Side-chain substitutions in a minibinder against CheW

The target was CheW from Metabacillus fastidiosus, a coupling protein of bacterial chemotaxis. Its site combined nonpolar side chains on strands and loops with a short helical segment and several charged residues.

Target sequence: MMASKFIIFNTNNDEYGLPIEKVTSIEKMEGLNTIPEMPGYMKGVVKVRGELIPVLDTKQIFYRKDSVNGADLKLIVIQTDQLHVALIVEEAKEILEIQEEDLKSINMGVLKPSSYFTAVASLENRLITIVDPNELINNLDEIEVIKEGMSSYL

Starting binder sequence: SEEEEQALYNRLNMIFAKALIGGDSEEEVREMLREFVKEYPDEIDEEIEEYMRKVLEYVRRKNQ

The two are predicted to dock like this:
Amino acid sequence: MMASKFIIFNTNNDEYGLPIEKVTSIEKMEGLNTIPEMPGYMKGVVKVRGELIPVLDTKQIFYRKDSVNGADLKLIVIQTDQLHVALIVEEAKEILEIQEEDLKSINMGVLKPSSYFTAVASLENRLITIVDPNELINNLDEIEVIKEGMSSYL
Amino acid sequence: SEEEEQALYNRLNMIFAKALIGGDSEEEVREMLREFVKEYPDEIDEEIEEYMRKVLEYVRRKNQ
């Protein structure tokens, strides 16, 4: 079978895909508790099924902009090799099955290697950027600060 | 920082990859780059400018 499933979300009016096997749940953004002295993109922690999970803002990570506000923001909870994290997104839209031939590598020879964006899915009138959850988390400069802050909070 | 610089290159790579995949014209790509520069006015150094010129030239040649 030459297709993979992705959860599609929006941040800053761009579409992104996360491999569904890395997504443990999608939650409403409720019960956020801040932790002092964390990087700006780390907004705090929430409790999901009894586990405290760090909450990271995709707009600040991808665009270096202030996060969107609102009561209707969603969290996409992902399991990575280093951390179980929740990503703030503007909209969690759908699950799409994307054929391998519709995925184009961002490694295009002339481009510098991307860290956590791996491919673009070209679907009719949509260009969806595929995110590698492990690379996303592994490439945070402050990952150890986040781990230490989580440990101290508990 | 290295993370901040990587984020800028990731954004640029997304612009260029989508343009090459979508068949955008050189002028469409130039417009997207103008908007990018407006969003990050204090973060575009000479190295990033050279990268933008190099990849835009590649887009131009591919669309001939």
């Amino acid at each position: 079978m030459m297709a993979s499933k992705f959860i599609i979300f929006n941040t800053n009016n761009d579409e992104y895909g996360l491999p569904i096997e890395k997504v443990t749940s999608i939650e409403k953004m409720e019960g956020l508790n801040t932790i002092p002295e964390m990087p700006g993109y780390m907004k705090g922690v929430v409790k999901v099924r009894g586990e405290l999970i760090p909450v990271l803002d995709t707009k600040q990570i991808f665009y270096r902009k202030d996060s969107v506000n609102g009561a209707d923001l969603k969290l996409i909870v992902i399991q990575t090799d280093q951390l179980h994290v929740a990503l703030i997104v503007e909209e969690a839209k759908e699950i799409l099955e994307i054929q391998e031939e519709d995925l184009k590598s961002i490694n295009m020879g002339v481009l510098k290697p991307s860290s956590y964006f791996t491919a673009v899915a070209s679907l009719e009138n949509r260009l969806i950027t595929i995110v590698d959850p492990n690379e996303l988390i592994n490439n945070l400069d402050e990952i150890e600060v986040i781990k230490e802050g989580m440990s101290s909070y508990l | 920082s290295e993370e901040e610089e990587q984020a800028l290159y990731n954004r640029l790579n997304m612009i260029f990859a989508k343009a090459l995949i979508g068949g955008d014209s050189e002028e469409e790509v130039r417009e997207m780059l103008r908007e990018f520069v407006k969003e990050y006015p204090d973060e575009i150094d000479e190295e990033i400018e050279e990268y933008m010129r190099k990849v835009l030239e590649y887009v131009r040649r591919k669309n001939q």

The binder, 64 residues in three helices, met the site mainly through its first helix. All structures and outcomes here were computed, so each effect on binding is a plausible estimate and not a measurement. Each mutant was compared with the template, the best design up to that point. Residues belong to the binder unless identified as the target's.

Mutant 1. Lys18Arg changed a first-helix residue that lay against the target's Val120 and Leu127. The mutant scored above the starting design and became the template. Arginine kept the Leu127 contact, while Leu20 gained one with the target's Leu111 and Asn10 lost a hydrogen bond. Its longer reach may have suited a nonpolar patch bordered by the target's acidic Asp14.

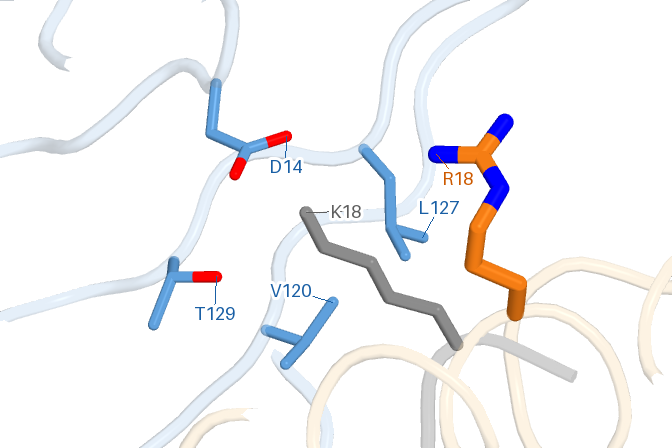
Lys18Arg, with the old side chain gray, the new one orange, and the target's Asp14, Val120, Leu127 and Thr129 blue. Dashes in these pictures mark polar contacts in a single prediction; some don't hold up in repeat predictions, and the text doesn't count them.

Mutant 2. Gly22Leu added a side chain where the first helix only grazed the target's Ser122 and Leu127. The result was a predicted loss. Leucine reached Leu127, but Leu20 lost the target's Leu111 and Gln6 lost a hydrogen bond, suggesting that the bulk displaced the helix.

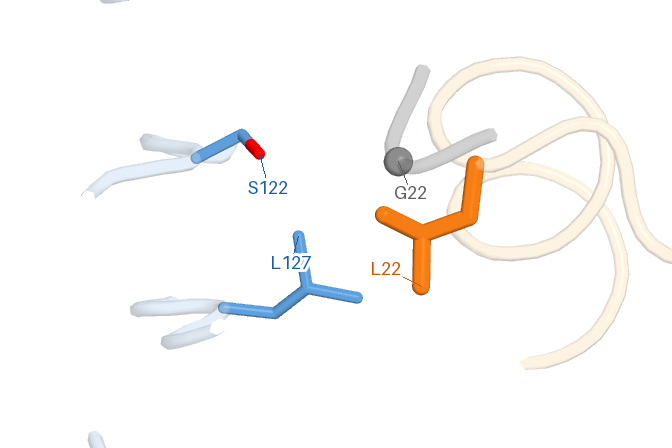
Gly22Leu beside the target's Ser122 and Leu127.

Mutant 3. Arg18Ala shortened the side chain resting on the target's Leu127. It came out far behind in the prediction, with no reliable placement on the target. A methyl group presumably supplied neither the reach nor the charge useful here.

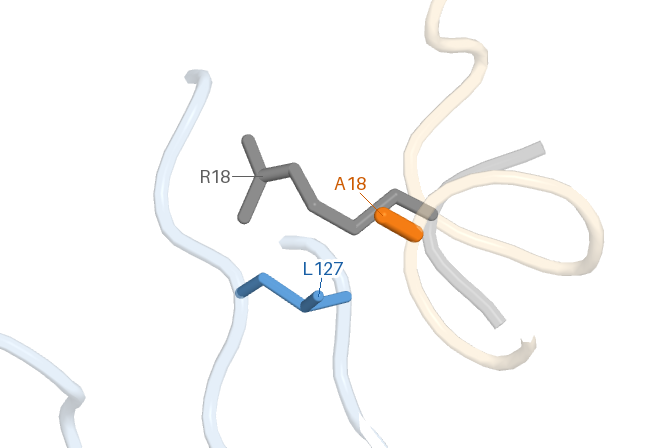
Arg18Ala beside the target's Leu127.

Mutant 4. Glu2Asp altered a residue near the amino terminus that had no consistent target contact. The mutant scored about level with the template, which was retained. Aspartate also made no lasting contact and preserved the charge, so probably little changed at the interface.

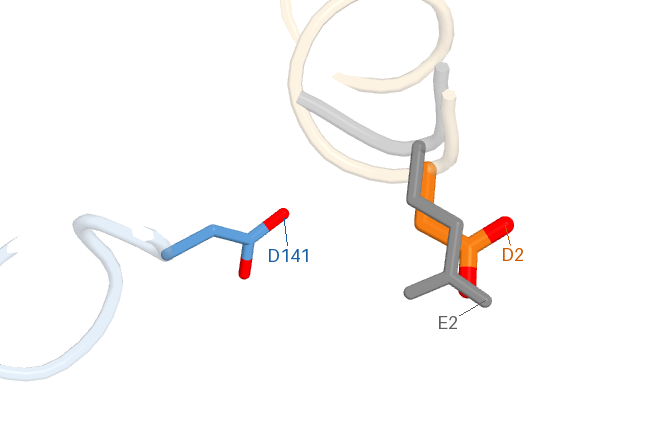
Glu2Asp with the target's Asp141.

Mutant 5. Ile21Thr replaced a first-helix residue nestled against the target's Lys104, Met108 and Val120. A large predicted loss followed, and the binding arrangement became uncertain. Threonine is branched like isoleucine but smaller and polar, and probably covered this largely nonpolar surface poorly.

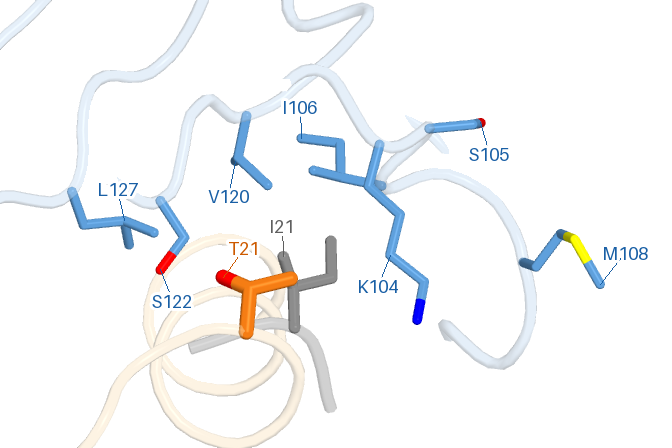
Ile21Thr among target residues including Lys104, Ile106, Met108 and Val120.

Mutant 6. Arg18Phe put an aromatic ring in place of the arginine touching the target's Leu127. It scored far below the template, and no dependable complex emerged. Hydrophobic bulk apparently could not stand in for a flexible, positively charged chain.

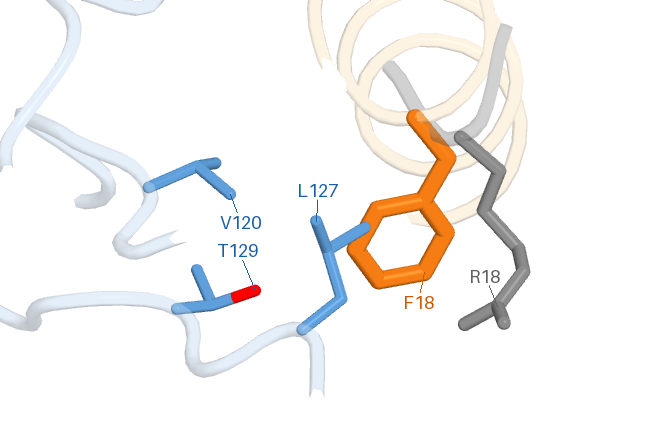
Arg18Phe overlaid on the template's pose, with the target's Val120, Leu127 and Thr129.

Mutant 7. Arg18Trp brought a larger ring to the same contact with the target's Leu127. This substitution was predicted to weaken binding greatly, again leaving the binder's position unresolved. Only lysine and arginine had been accommodated here, which pointed to a need for length, flexibility and positive charge.

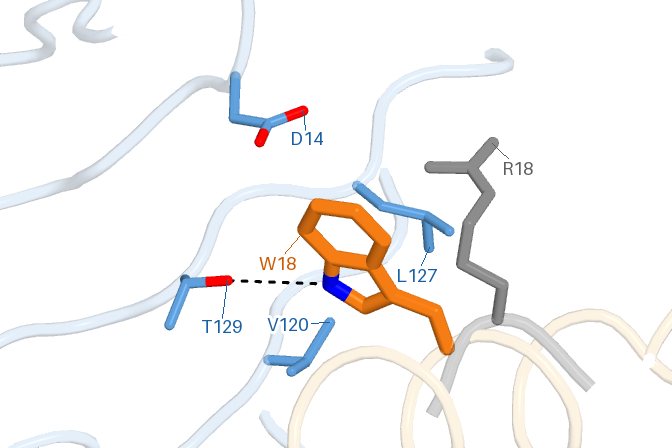
Arg18Trp near the target's Asp14, Val120, Leu127 and Thr129.

Mutant 8. Tyr40Ile changed a loop residue that hydrogen-bonded to the backbone of the target's Tyr63. The mutant came out behind in the prediction. Isoleucine, lacking a hydroxyl group, held no persistent contact. Glu3 gained a salt bridge to the target's Arg64, but this apparently did not compensate.

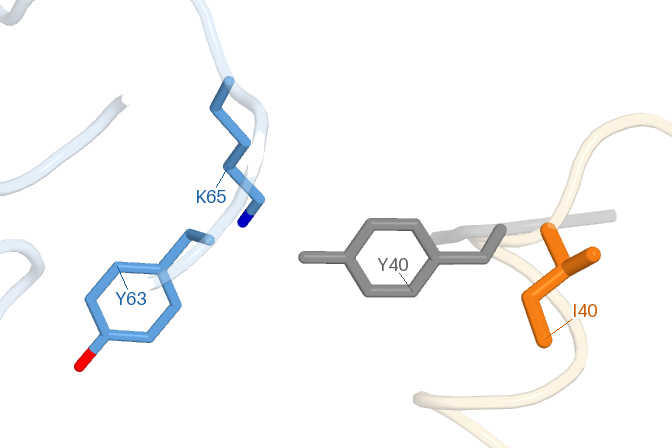
Tyr40Ile near the target's Tyr63 and Lys65.

Mutant 9. Ala7Lys lengthened a small first-helix residue lying against the target's Arg64. It scored below the template. Lysine gave up that contact and merely brushed the target's Ile61 and Tyr116. The space was probably too tight, and a positive charge near Arg64 may have added to the cost.

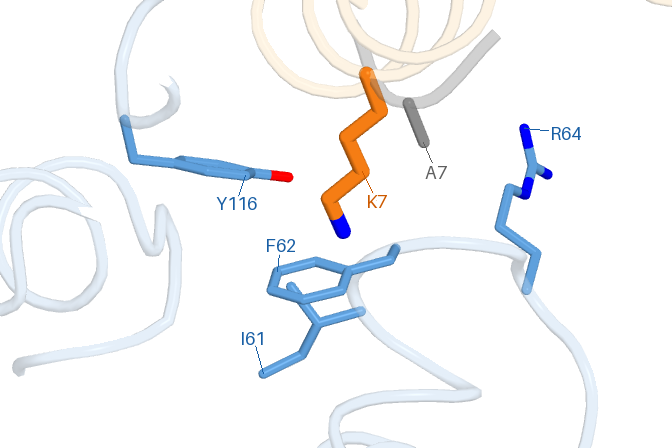
Ala7Lys with the target's Ile61, Phe62, Arg64 and Tyr116.

Mutant 10. Leu20Val trimmed a first-helix side chain that touched the target's Met108 and Leu111. It gave a large predicted gain, and Lys18Arg/Leu20Val became the template. Valine itself had no regular target contact. Farther along the helix, Glu5 formed a salt bridge with the target's Lys112, and Gln6 lay against that residue and bonded to its backbone in place of the neighboring Pro113. Asn10 and Asn13 each lost a contact. The smaller side chain may have let this target loop settle more favorably against the binder.

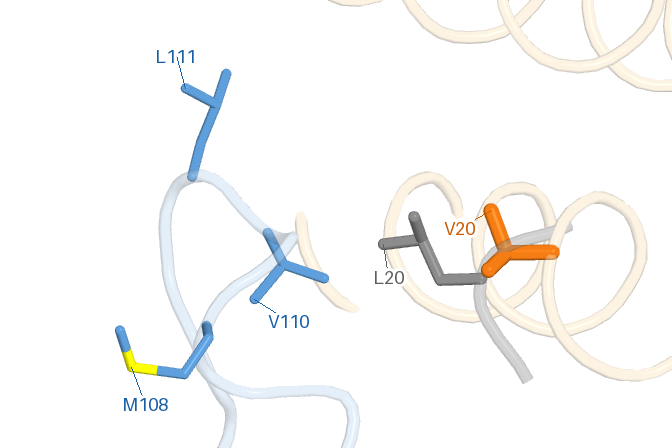
Leu20Val beside the target's Met108, Val110 and Leu111.

Mutant 11. Gln6Glu placed a charge on the residue that touched the target's Lys112 and hydrogen-bonded to its backbone. The prediction put it far behind the template. Glutamate lay against the target's Tyr116 instead, and Glu3, Glu4 and Asn10 each lost an interaction. Though similar in shape, a carboxylate cannot donate a hydrogen bond as an amide can, which may explain the loss.

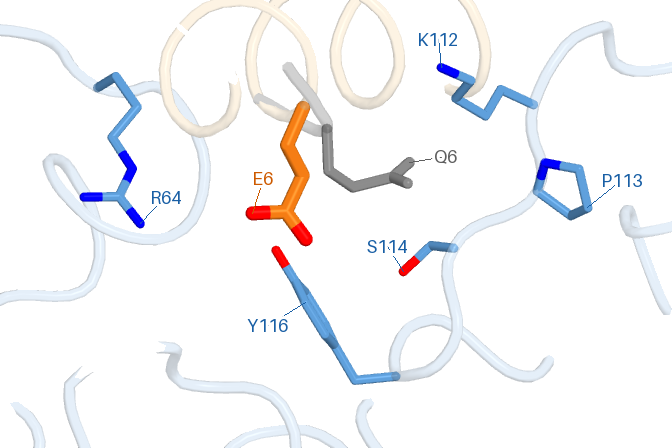
Gln6Glu among the target's Arg64, Lys112, Pro113, Ser114 and Tyr116.

Mutant 12. Glu43Leu replaced a loop residue that formed a salt bridge with the target's Arg64. Binding was predicted to weaken. Leucine found no stable partner, and Gln6 lost its hold on the target's Lys112. The charge pair had probably helped to position the binder.

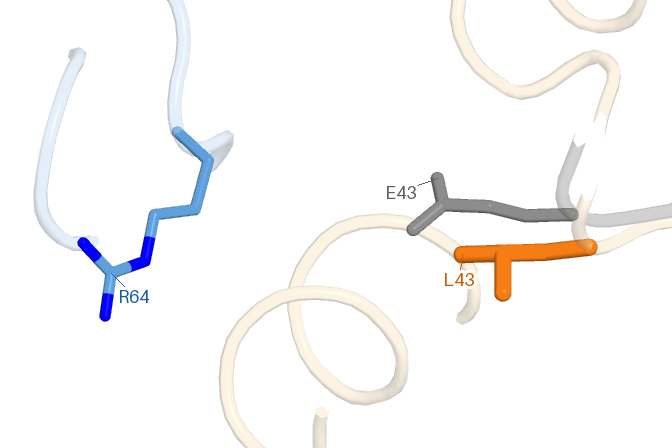
Glu43Leu beside the target's Arg64.

Mutant 13. Ala7Met enlarged the alanine that, in this template, touched the target's Tyr63 and Arg64. The outcome was a predicted loss. Methionine kept both contacts and added the target's Phe62, but Asn10 lost its bond to the Phe62 backbone and Gln6 left the target's Lys112. As with lysine, a long side chain seemed to crowd a closely fitting spot.

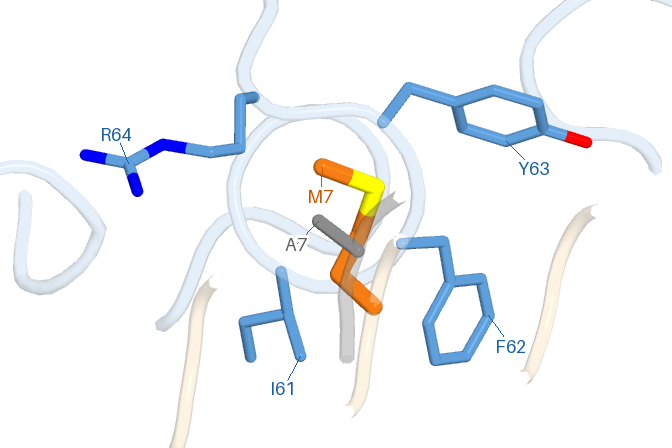
Ala7Met with the target's Ile61, Phe62, Tyr63 and Arg64.

Mutant 14. Arg11Gln neutralized a first-helix residue that paired with the target's Asp14 and lay against its Tyr63, close to its like-charged Lys65. This mutant scored far below the template. Glutamine kept Tyr63 and bonded to the backbone of the target's Phe62, but the salt bridge vanished, as did the Glu5 and Gln6 contacts with the target's Lys112. Attraction to Asp14 had apparently outweighed any repulsion from Lys65.

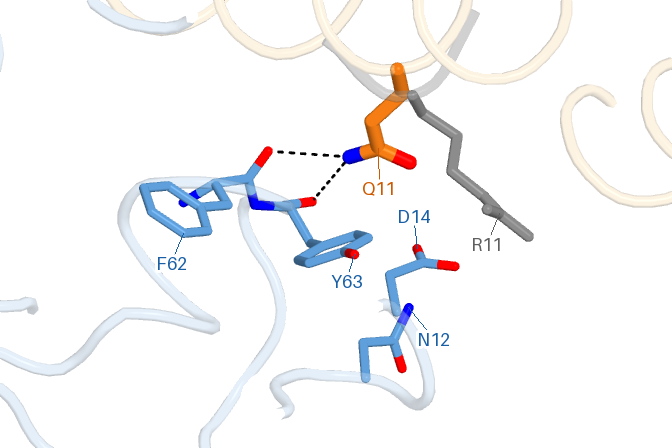
Arg11Gln near the target's Asn12, Asp14, Phe62 and Tyr63.

Mutant 15. Met14Leu introduced a branch where the first helix met the target's Asp14 and Thr129. It came out behind in the prediction. Leucine kept Thr129 and touched the target's Tyr63, while Asn10 and Arg11 lost their contacts with that tyrosine. The shorter, branched chain perhaps fitted less well than flexible methionine.

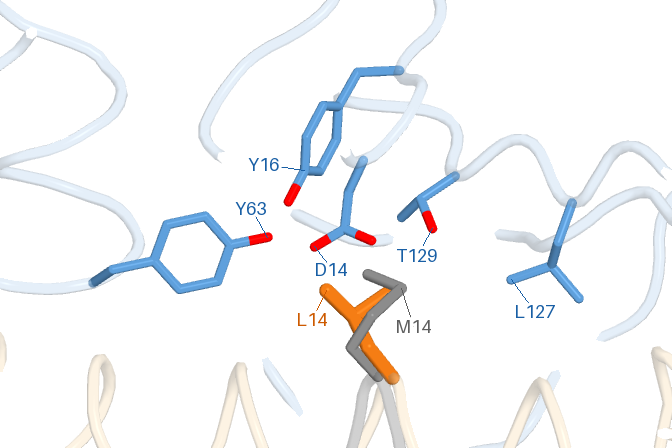
Met14Leu with the target's Asp14, Tyr16, Tyr63, Leu127 and Thr129.

Mutant 16. Val20Glu put an acid at a position without a consistent target contact. The predicted loss was large. Glutamate only skimmed the target's Asn107 and Met108, while Phe16, Ala17 and Ile21 lost contacts with the target's Val110, Val120 and Ile106, respectively. A longer, charged side chain probably disturbed this nonpolar cluster.

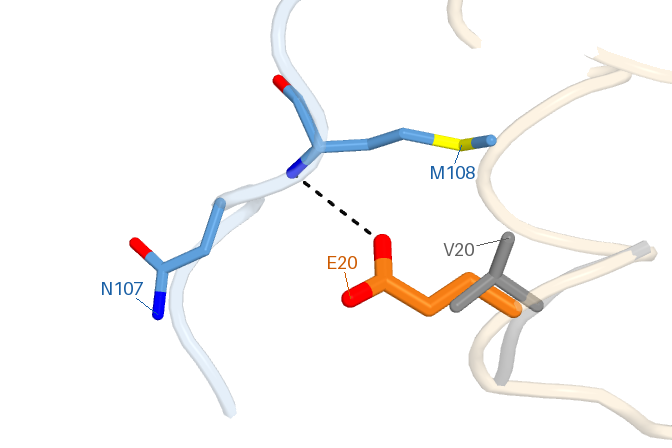
Val20Glu beside the target's Asn107 and Met108.

Mutant 17. Ile48Tyr changed a third-helix residue in marginal contact with the target's Leu111. It was predicted to weaken binding sharply. Tyrosine did not engage the target consistently, and Asn10 and Met14 lost contacts. The effect may have been indirect, through the fit between the binder's own helices.

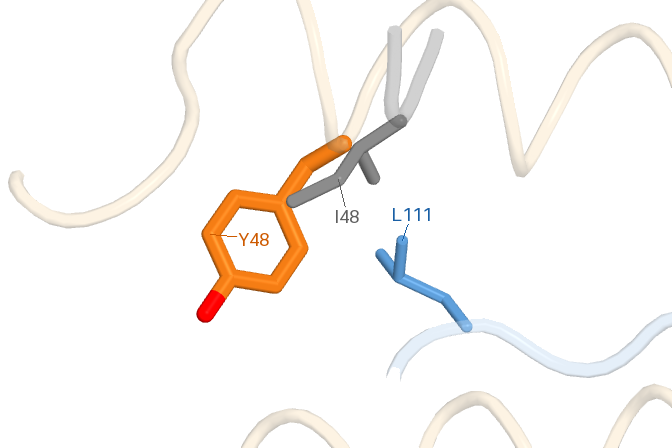
Ile48Tyr near the target's Leu111.

Mutant 18. Met14Ala removed most of the side chain touching the target's Asp14 and Thr129. The mutant scored below the template. Alanine scarcely reached the target's Asp14 and Tyr63, and Arg11 lost its salt bridge. Together with the leucine result, this suggested that methionine's length helped to fill the site.

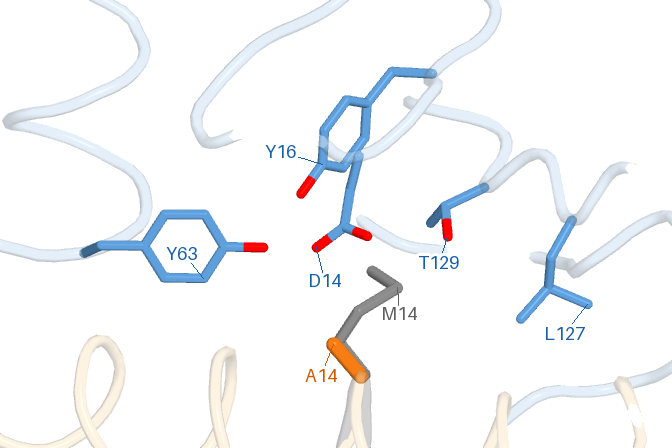
Met14Ala with the target's Asp14, Tyr16, Tyr63, Leu127 and Thr129.

Mutant 19. Ile48Met placed an unbranched chain at the position that grazed the target's Leu111. It came out far behind in the prediction. Methionine had no lasting target contact. Asn13, Phe16 and Val20 gained contacts, but Glu5 and Gln6 lost the target's Lys112. Local contacts explained neither result at position 48, so isoleucine may have supported the binder's fold.

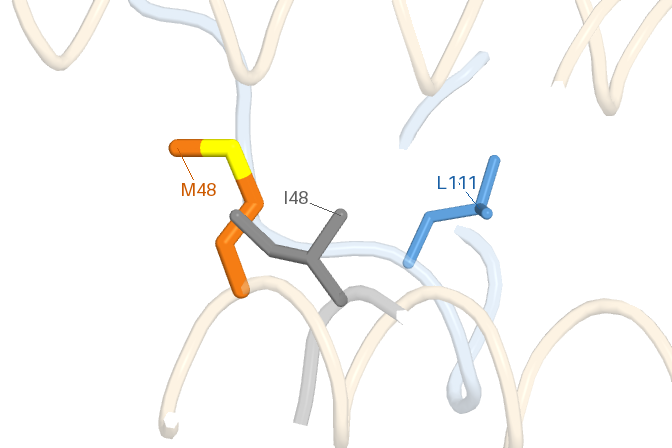
Ile48Met near the target's Leu111.

The best design overall was Lys18Arg/Leu20Val, which scored far above the start and had a confidently predicted interface. In this complex, both Arg11 and Arg18 formed salt bridges with the target's Asp14.

Final binder sequence: SEEEEQALYNRLNMIFARAVIGGDSEEEVREMLREFVKEYPDEIDEEIEEYMRKVLEYVRRKNQ

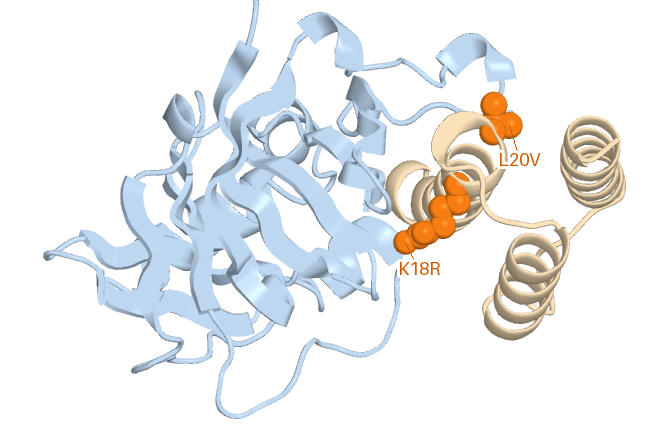
The final complex, with the target pale blue, the binder pale orange, and the side chains that differ from the start as orange spheres.

The predictions favored a first helix that combined nonpolar contact with well-placed charges. Ile21 covered the target's Ile106, Val120 and Leu127, and long, flexible Met14 reached its Thr129. Arginines at 11 and 18 complemented the target's Asp14, while Glu43 paired with its Arg64. Hydrogen bonds to the target's backbone called for a neutral amide at 6 and tyrosine at 40. Small side chains were preferred at 7 and 22, compact nonpolar valine at 20, and isoleucine at 48.

The changes to avoid, by these predictions, were rings or truncation at 18, a smaller polar residue at 21, acids at 6 or 20, shorter chains at 14, and removal of the charge at 11 or 43. Added bulk at 7 or 22 was also disfavored, because a new local contact could come at the expense of others along the helix.